# Lab notebook: single and paired edits to a nanobody on a winged helix-turn-helix domain

The target's only tryptophan sits in a loop at the edge of a largely greasy patch, and the nanobody studied here places a CDR3 phenylalanine against it. The target is the ArnR1-like winged helix-turn-helix domain-containing protein from unclassified Nitrosopumilus, a member of a fold family best known for binding DNA. Every structure here is a computed model, and every verdict on binding is read from how such models score at the interface, not from an experiment.

Target sequence: MKKAALILDVPVAIPCLSESRLERMDLNVVLRIARHLREDADLGITRLAIVCRMKHTTCKNYLNCMETLGWITHDRCIRLTPEGYRILK

Starting binder sequence: EVQLVESGGGVVQPGGSLRLSCAASGSISINRLDAWYRQAPGKQRELVALIASGGSTKSADSVKGRFTISRVNAKDTVYLQMNSLRPEDTALYYCYMVEFLPSIAAQYWGQGTLVTVSS

Predicted structure:
């Protein structure tokens, strides 16, 4: 079993290609975003940033990366995809 | 402990092609993200391409249209097809994987395989 000791030299090593220049994502932040999206499917980016206690720009950067990876969709509201639910349990 | 082993690097002329392979020495969950990084002498390591567990791929702008990442799920093998190679693609190429487990993620790095594009 892989250990939590992998607590990555950087908190996150999830690669992301985004114009936002967020090249790496903190897994704890990704999971925090995912938990809120699982609990409330009608969140917009501003509300999500507030409940996740992060800057709007930081939240936007994470969402862009998560969308690129196919974990969320973002049309009028932000929703986890089936892959997002499976990966981010 | 799982180890990633890259292969397929070598010397090639500009315009040539190479196919890099990365194999895991043990079992890794299909709930993972795979990527290739590269590091040229004197430069920082940079992400080249990634493939998500659902199959979505993304490539850095510098290699878009020339490099293609793919994965063979049954063999835990990840490939990087490199076409139309240029001297600036010369680098040590690393395989990278993130395995998603309940409440944590495990990451793995390969040792690197050298690609030299020389005129």
């Amino acid at each position: 079993m892989k250990k939590a000791a992998l607590i990555l030299d950087v908190p996150v090593a999830i690669p992301c290609l985004s114009e936002s220049r967020l090249e790496r994502m903190d897994l704890n932040v990704v999971l925090r975003i995912a938990r809120h999206l699982r609990e409330d499917a009608d969140l917009g980016i501003t509300r999500l940033a507030i409940v996740c206690r992060m800057k709007h720009t930081t939240c936007k950067n994470y969402l862009n990366c998560m969308e690129t990876l196919g974990w969320i969709t973002h049309d009028r509201c932000i929703r986890l995809t089936p892959e997002g639910y499976r990966i981010l349990k | 402990e799982v180890q990633l082993v890259e292969s397929g690097g070598g010397v090639v002329q500009p315009g040539g092609s190479l196919r890099l392979s990365c194999a895991a020495s043990g079992s890794i969950s299909i709930n993972r993200l795979d990527a290739w990084y590269r590091q040229a002498p004197g430069k920082q390591r940079e992400l080249v391409a990634l493939i998500a567990s659902g199959g979505s791929t993304k490539s850095a702008d510098s290699v878009k249209g020339r490099f293609t990442i793919s994965r063979v799920n049954a063999k835990d093998t990840v490939y990087l097809q490199m076409n139309s190679l240029r001297p600036e693609d010369t680098a040590l190429y690393y395989c990278y994987m993130v395995e998603f487990l309940p409440s944590i993620a495990a990451q793995y790095w390969g040792q690197g395989t050298l690609v030299t594009v020389s005129s």

Numbering runs sequentially along each chain, so binder positions do not follow an antibody scheme. The tryptophan is Trp71. Around it the target offers a strand (Ala13, Ile14, Pro15), the loop residue Leu17, and helix residues Thr68, Leu69, Glu83, Arg86 and Ile87. In the starting model, binder Leu33, Leu47 and Leu50 cover Pro15, binder Phe100 meets Ile14, Trp71 and Ile87, and binder Ser53 and Gly54 hydrogen-bond to Glu83. Each step below edits the baseline, the best design so far; an edit is carried forward only when the baseline changes.

1. p.Lys58Tyr — call: no difference expected. The baseline stays as it is. Binder residue 58 lies in CDR2, where lysine rests against target Leu17 and Thr68. In the model, tyrosine turns to the strand instead, with a side-chain hydrogen bond to the backbone of Ala13 and contacts to Ala13, Ile14 and Pro15. The binding pose shifts, and binder Asn31 loses its hydrogen bond to Arg86 while Leu33 and Leu47 leave Pro15. Gains and losses plausibly offset each other.

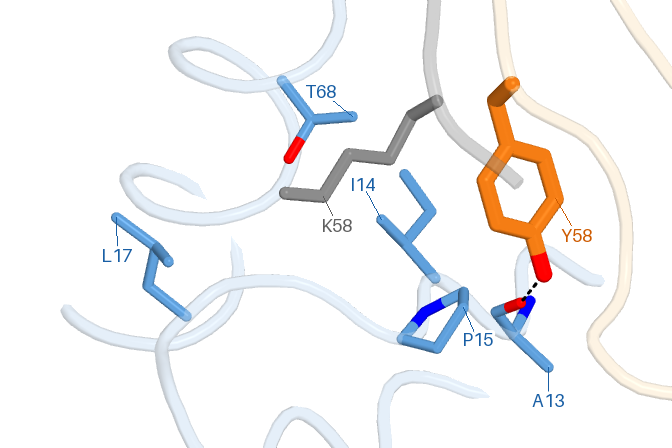
Close-up of p.Lys58Tyr, with the old side chain in gray, the new one in orange and target residues Ala13, Ile14, Pro15, Leu17 and Thr68 in blue. In every panel, a dashed line is a polar contact in that particular model; a bond that most other predictions lack is treated as absent in the text.

2. So, the p.Gln107Val variant versus the baseline: the variant is predicted to bind far tighter. It becomes the new baseline. Binder residue 107 sits late in CDR3, where glutamine makes only slight contact with target Leu6 and Ala13. Valine settles against target Val12, though neighboring binder Ala106 gives up its contact with Leu6. A likely reason is that a greasy side chain suits a greasy neighbor better than a loosely placed polar one.

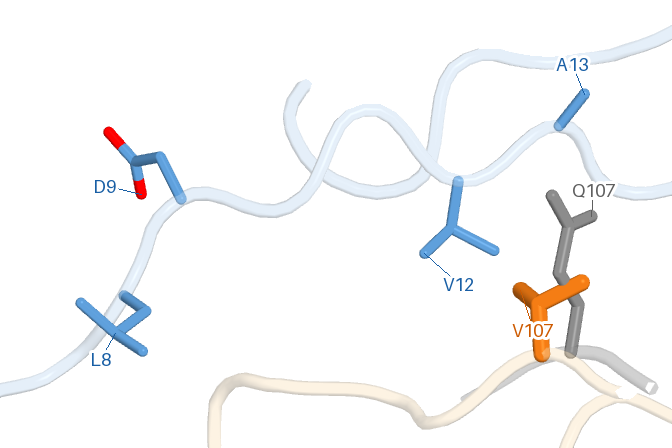
Close-up of p.Gln107Val beside target residues Leu8, Asp9, Val12 and Ala13.

3. With p.Lys58Phe, the predicted affinity of the binder for the target falls. The edit is dropped. Lysine 58 touches target Leu17 and Thr68; phenylalanine keeps only Thr68. The pose shifts again, and the losses spread: binder Leu47 and Leu50 come away from Leu17, and Tyr96 from Pro15. Phenylalanine has the bulk of the tyrosine in step 1 but no hydroxyl, so it cannot make the hydrogen bond modelled there, which may be why it fares worse.

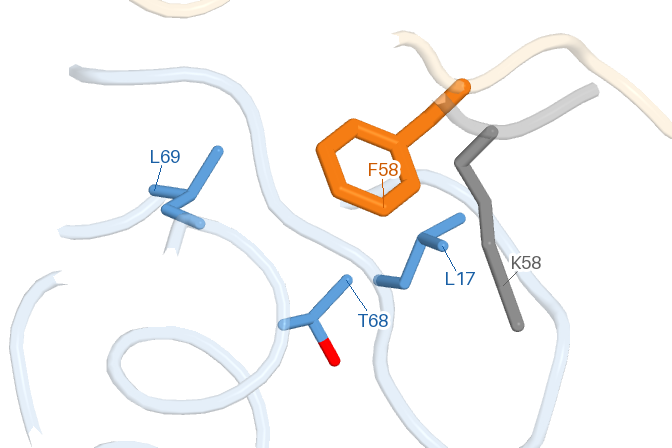
Close-up of p.Lys58Phe beside target residues Leu17, Thr68 and Leu69.

4. For binding to the target, p.Lys58Leu + p.Ile104Met is predicted to be detrimental. The baseline holds. Leucine 58 still lies against target Leu17 and Thr68, just as lysine does. Residue 104, in CDR3, trades a glancing contact with Leu27 for equally slight ones with Leu6 and Leu8. Elsewhere, binder Leu50 loses Leu17. One possible factor is that leucine has no polar end to replace lysine's charge, but the two edits come together and neither can be blamed alone.

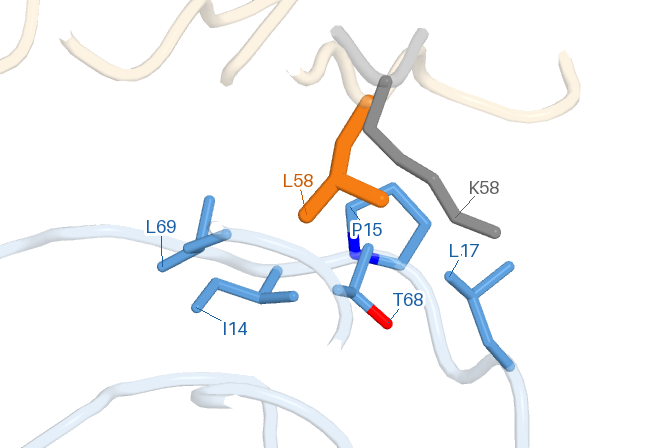
Close-up of p.Lys58Leu, the old binder laid onto the new pose, with target residues Ile14, Pro15, Leu17, Thr68 and Leu69.

5. Interface score for p.Tyr96Phe against the target: likely worse than that of the baseline. The edit is not kept. Binder Tyr96, in CDR3, hydrogen-bonds through its side chain to the backbone of target Ala13 and also rests on Pro15. Phenylalanine keeps the Pro15 contact and loses the hydrogen bond. Binder Ile104 gains a contact with target Ile7, which does not appear to compensate. The missing hydroxyl is the simplest explanation for the drop.

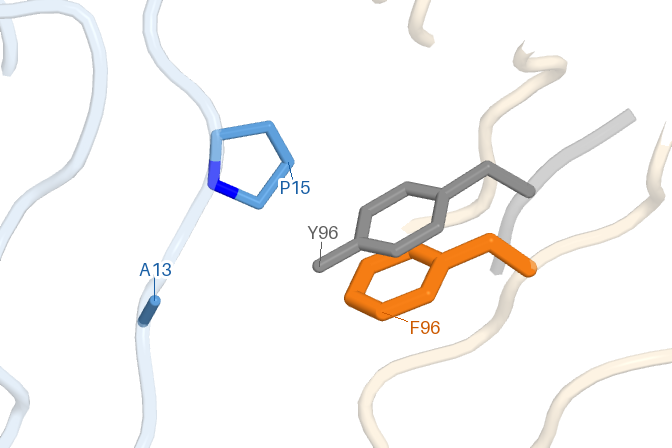
Close-up of p.Tyr96Phe beside target residues Ala13 and Pro15.

6. p.Ile104Ser — call: better, as predicted. Serine 104 joins valine 107 in the baseline. Isoleucine at this CDR3 position only grazes target Leu27, and serine does little more, lightly meeting Leu27 and Leu31. No hydrogen bond appears, and no other contact changes. The listed contacts therefore do not explain the gain; they show only that the isoleucine was contributing little direct packing to lose.

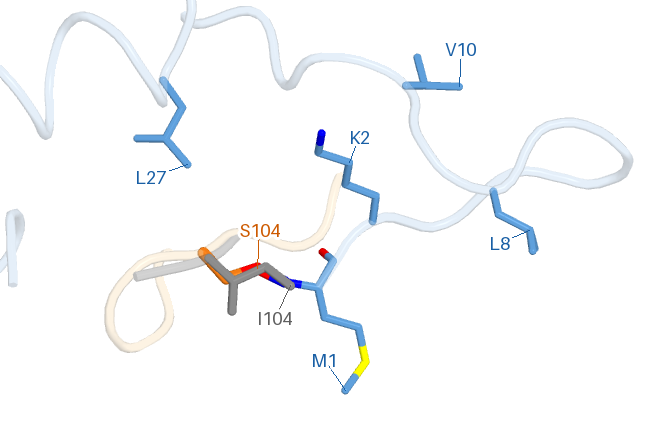
Close-up of p.Ile104Ser beside target residues Met1, Lys2, Leu8, Val10 and Leu27.

7. So, the p.Lys58Ile + p.Ser59Gly variant versus the baseline: the variant is predicted to bind more weakly. The baseline stands. Isoleucine 58 keeps both of lysine's contacts, target Leu17 and Thr68, and residue 59 lies only lightly against Leu17 before and after. The one listed loss is binder Leu50's contact with Leu17. Another purely hydrocarbon side chain at 58 coincides with a drop, but glycine may also loosen the loop, so the cause stays shared.

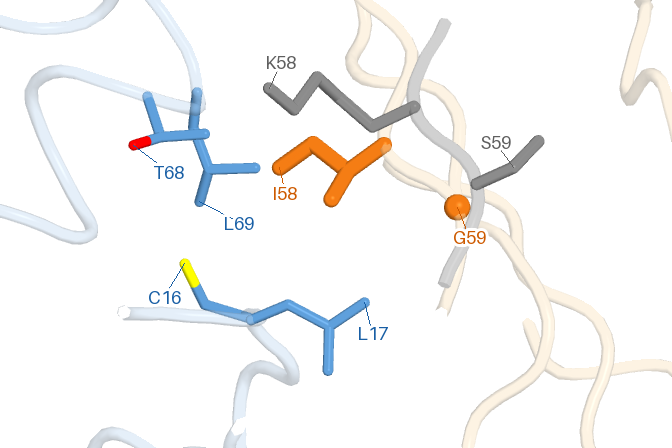
Close-up of p.Lys58Ile + p.Ser59Gly beside target residues Cys16, Leu17, Thr68 and Leu69.

8. With p.Leu33Ile + p.Ala35Met, the predicted affinity of the binder for the target falls sharply. Neither edit is carried forward. Both positions belong to CDR1. Before the change, Leu33 lies against target Pro15 and Leu69, while Ala35 makes a slight contact with Pro15. Afterward the model does not settle on a reliable placement, so there are no new contacts to interpret. Methionine is much larger than alanine and may crowd this region, but the pair does not show which edit does the harm.

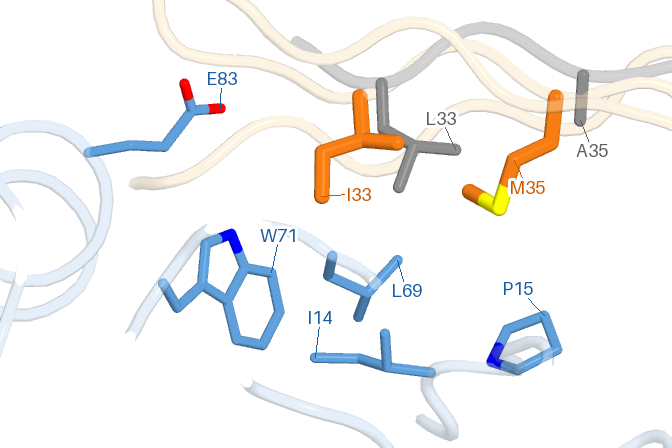
Close-up of p.Leu33Ile + p.Ala35Met beside target residues Ile14, Pro15, Leu69, Trp71 and Glu83.

9. For binding to the target, p.Asn31Glu is predicted to be detrimental. Asparagine stays. In CDR1, Asn31 hydrogen-bonds to target Arg86 and touches Ile87. Glutamate keeps the Ile87 contact and forms a salt bridge with Arg86, while binder Leu50 gains a contact with Cys16. On paper this looks like an improvement, since opposite charges attract. The contacts do not explain the lower rank, a reminder that a new salt bridge does not guarantee a better predicted interface.

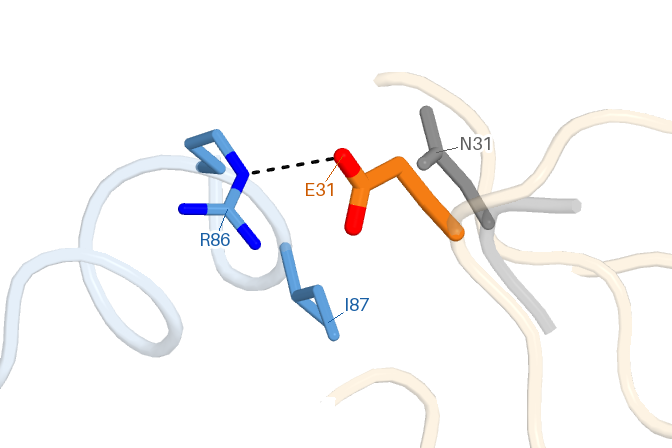
Close-up of p.Asn31Glu beside target residues Arg86 and Ile87.

10. Interface score for p.Leu50Val against the target: likely equal to that of the baseline. The baseline is unchanged. Leu50, in CDR2, lies against target Pro15, Leu17 and Leu69. The shorter valine reaches the same three residues only lightly, while binder Leu33 picks up a contact with Trp71. That gain may make up for the thinner packing at 50.

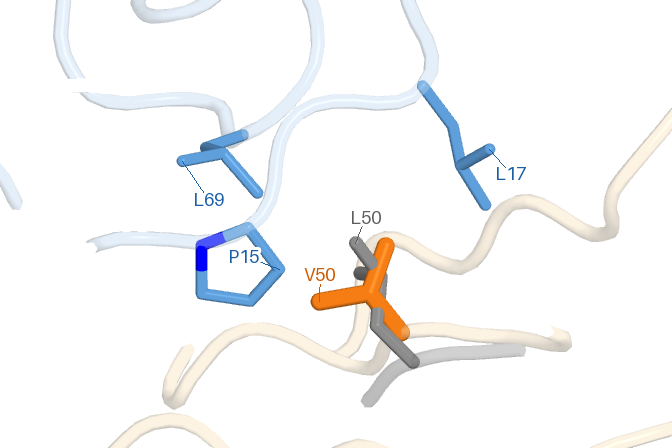
Close-up of p.Leu50Val beside target residues Pro15, Leu17 and Leu69.

11. p.Ser53Tyr — call: much worse, by prediction. Serine remains. Ser53, in CDR2, now hydrogen-bonds to both target Trp71 and Glu83 and touches Ile87. Tyrosine gives up all of these and lies against Arg86 instead; farther away, binder Ala105 loses Val12. Tyrosine is far bulkier than serine, and its size probably keeps it from filling the same small polar role.

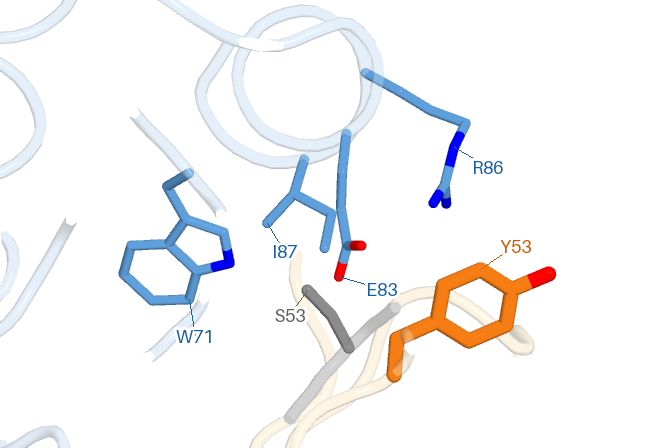
Close-up of p.Ser53Tyr beside target residues Trp71, Glu83, Arg86 and Ile87.

12. So, the p.Gly54Leu + p.Tyr108His variant versus the baseline: the variant is predicted to bind more weakly. Both edits are set aside. Gly54, in CDR2, uses its backbone to hydrogen-bond to target Glu83. Leucine replaces that bond with plain contact against the same acidic residue. Residue 108, in CDR3, has no lasting contact with the target in either form. Binder Glu1 gains Lys3, while Val107 loses Val12. Placing a greasy side chain against a charged one is a poor trade and may contribute, but the histidine's share is unknown.

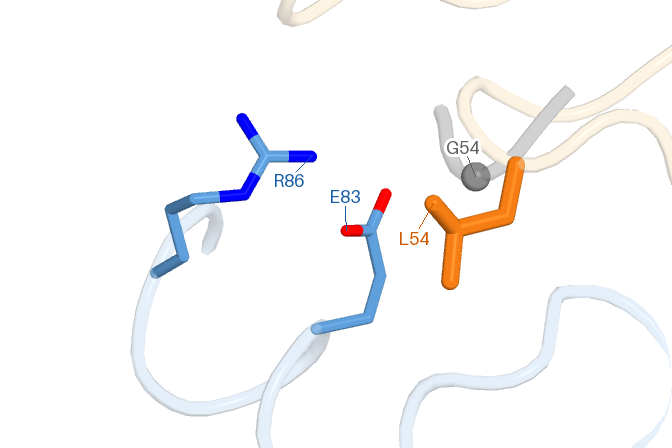
Close-up of p.Gly54Leu beside target residues Glu83 and Arg86.

13. With p.Ser53Asn + p.Val107Gln, the predicted affinity of the binder for the target rises. Both edits enter the baseline, which returns residue 107 to its starting glutamine. Asn53 keeps a hydrogen bond to target Trp71 and adds a side-chain one to the backbone of Glu83, giving up Ile87. Gln107 still touches Val12 and now hydrogen-bonds to the backbone of Pro11. Binder Asn31 bonds to the backbone of Arg86 and rests on that residue rather than Ile87, and Val98 gains Val12. Against this, Gly54 loses its bond to Glu83, and Ser103 loses a backbone-to-backbone bond with Lys89. The new polar contacts may outweigh the lost ones, but credit cannot be divided between the two edits.

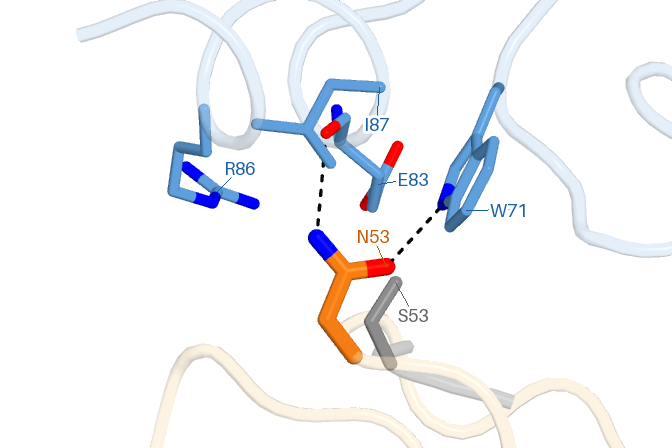
Close-up of p.Ser53Asn beside target residues Trp71, Glu83, Arg86 and Ile87.

14. For binding to the target, p.Lys58Asn is predicted to be neutral. Lysine is kept. Asparagine is shorter and holds only target Leu17, losing Thr68. Yet the rank does not move, whereas the hydrocarbon side chains tried here, which kept Thr68, ranked lower. This hints that a polar end matters more at 58 than the number of neighbors touched.

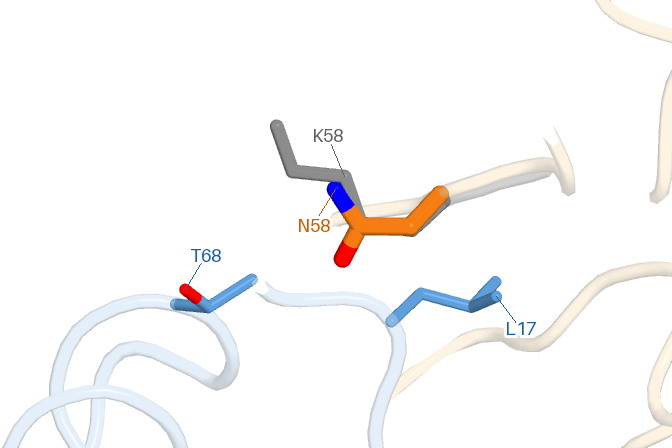
Close-up of p.Lys58Asn beside target residues Leu17 and Thr68.

15. Interface score for p.Ala52Ser against the target: likely equal to that of the baseline. Alanine stays. This small CDR2 residue lies against target Leu69. Serine keeps that contact and adds a side-chain hydrogen bond to the Leu69 backbone. The added bond brings no predicted gain, perhaps because burying a polar group has its own cost.

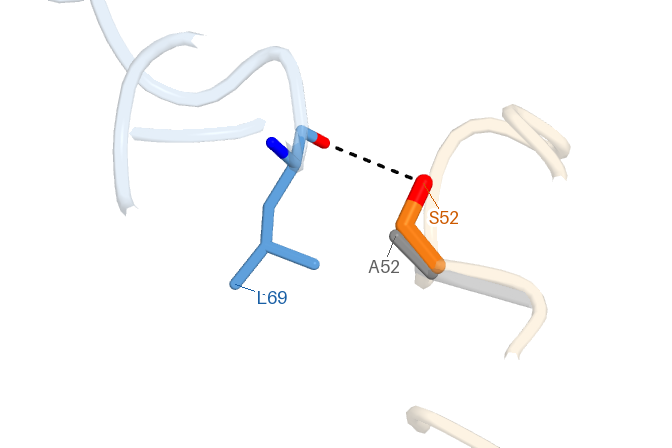
Close-up of p.Ala52Ser beside target residue Leu69.

16. p.Leu50Val — call: no difference expected, now tested on the newer baseline. Leucine stays. It touches target Pro15, Leu17 and Leu69, and valine holds only Leu69. Once more binder Leu33 gains Trp71, which may offset the smaller side chain. The result agrees with step 10 despite the changed surroundings.

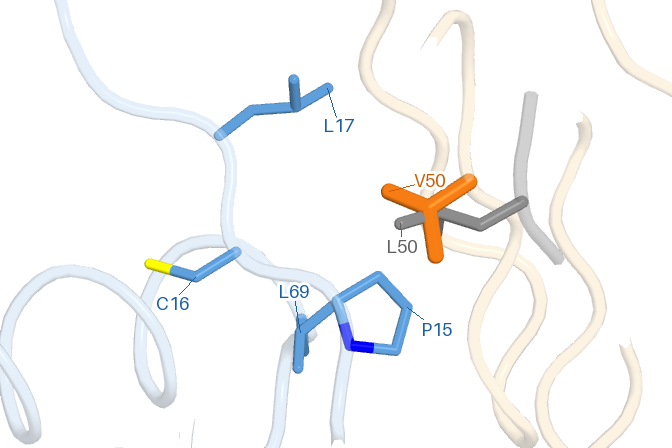
Close-up of p.Leu50Val beside target residues Pro15, Cys16, Leu17 and Leu69.

17. So, the p.Tyr96Asn + p.Gln107Ile variant versus the baseline: the variant is predicted to bind far more weakly. The baseline is untouched. Tyr96 loses its hydrogen bond to the backbone of target Ala13, and asparagine finds no stable partner. Isoleucine 107 keeps Val12 but not the hydrogen bond to the backbone of Pro11. The pose shifts, and binder Val98 leaves both Val12 and Ile14. Losing two hydrogen bonds is a reasonable cause, though the share of each edit is unresolved.

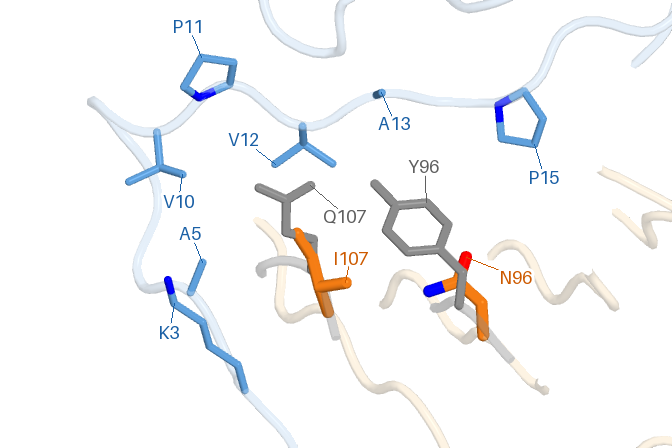
Close-up of p.Tyr96Asn + p.Gln107Ile beside target residues Lys3, Ala5, Val10, Pro11, Val12, Ala13 and Pro15.

18. With p.Ala52Lys, the predicted affinity of the binder for the target falls sharply. Alanine stays. Ala52 sits snugly against target Leu69; with lysine, the model offers no dependable placement, so the new contacts cannot be read. A long, charged side chain is a poor match for a spot filled by a small one beside leucine, which probably accounts for the drop.

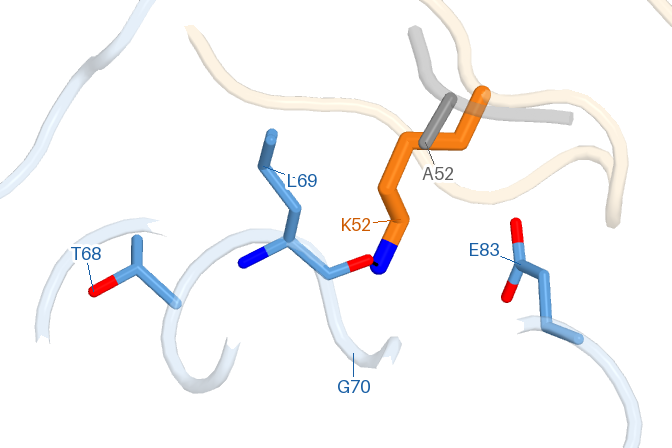
Close-up of p.Ala52Lys beside target residues Thr68, Leu69, Gly70 and Glu83.

19. For binding to the target, p.Tyr108Phe is predicted to be neutral. Tyrosine stays in the baseline. In this model Tyr108 touches target Ala4, and phenylalanine loses that contact, while binder Leu33 gains Trp71. The exchange may balance out, and the tyrosine hydroxyl makes no listed hydrogen bond that would be missed.

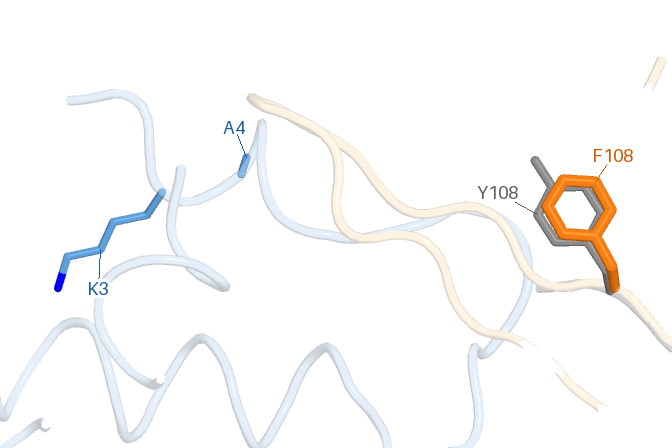
Close-up of p.Tyr108Phe beside target residues Lys3 and Ala4.

The best design overall is the baseline set at step 13. It differs from the starting binder by p.Ser53Asn + p.Ile104Ser, with glutamine back at 107, and is predicted to bind far better than the start.

Final binder sequence: EVQLVESGGGVVQPGGSLRLSCAASGSISINRLDAWYRQAPGKQRELVALIANGGSTKSADSVKGRFTISRVNAKDTVYLQMNSLRPEDTALYYCYMVEFLPSSAAQYWGQGTLVTVSS

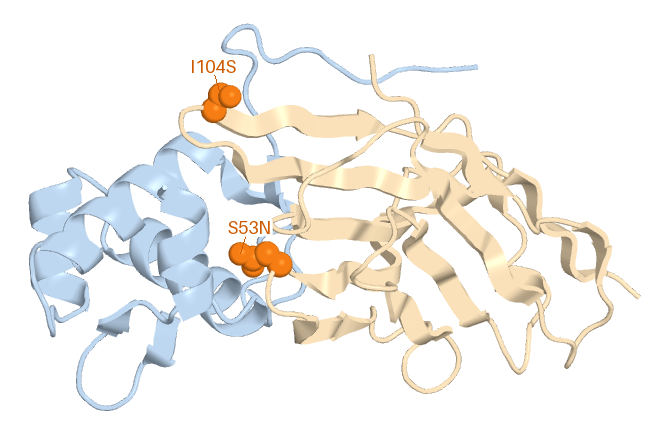
The whole final complex, with the target in pale blue, the binder in pale orange and the side chains that differ from the start as orange spheres.

What this target wants, as far as the predictions show, is a greasy core with well-placed polar contacts around it. Binder Leu33, Leu47 and Leu50 cover Pro15 and its neighbors, and Phe100 fills the space among Ile14, Leu27, Trp71 and Ile87. At 50, valine serves as well as leucine. At 52, the predictions favor a small side chain: alanine and serine rank alike, and lysine ranks far lower.

Among the polar positions, Tyr96 is best kept for its bond to the Ala13 backbone; phenylalanine alone lowers the rank, and asparagine does so in a pair. Position 53 favors a compact polar residue over tyrosine, with asparagine in the best design, though its gain arrives together with the change at 107. Position 58 favors a side chain with a polar end: lysine, tyrosine and asparagine rank alike, while phenylalanine, leucine and isoleucine rank lower, the last two in pairs. Asparagine is preferred to glutamate at 31, and serine to isoleucine at 104, without a clear reason from the contacts in either case.

Position 107 stays open. Valine beats glutamine in the starting design, yet glutamine returns in the best one alongside Asn53, so the preference may depend on its surroundings. The predictions advise against bulk at 53 and a long charge at 52, and urge caution with leucine at 54 and with changes at 33 and 35, which were tested only in pairs.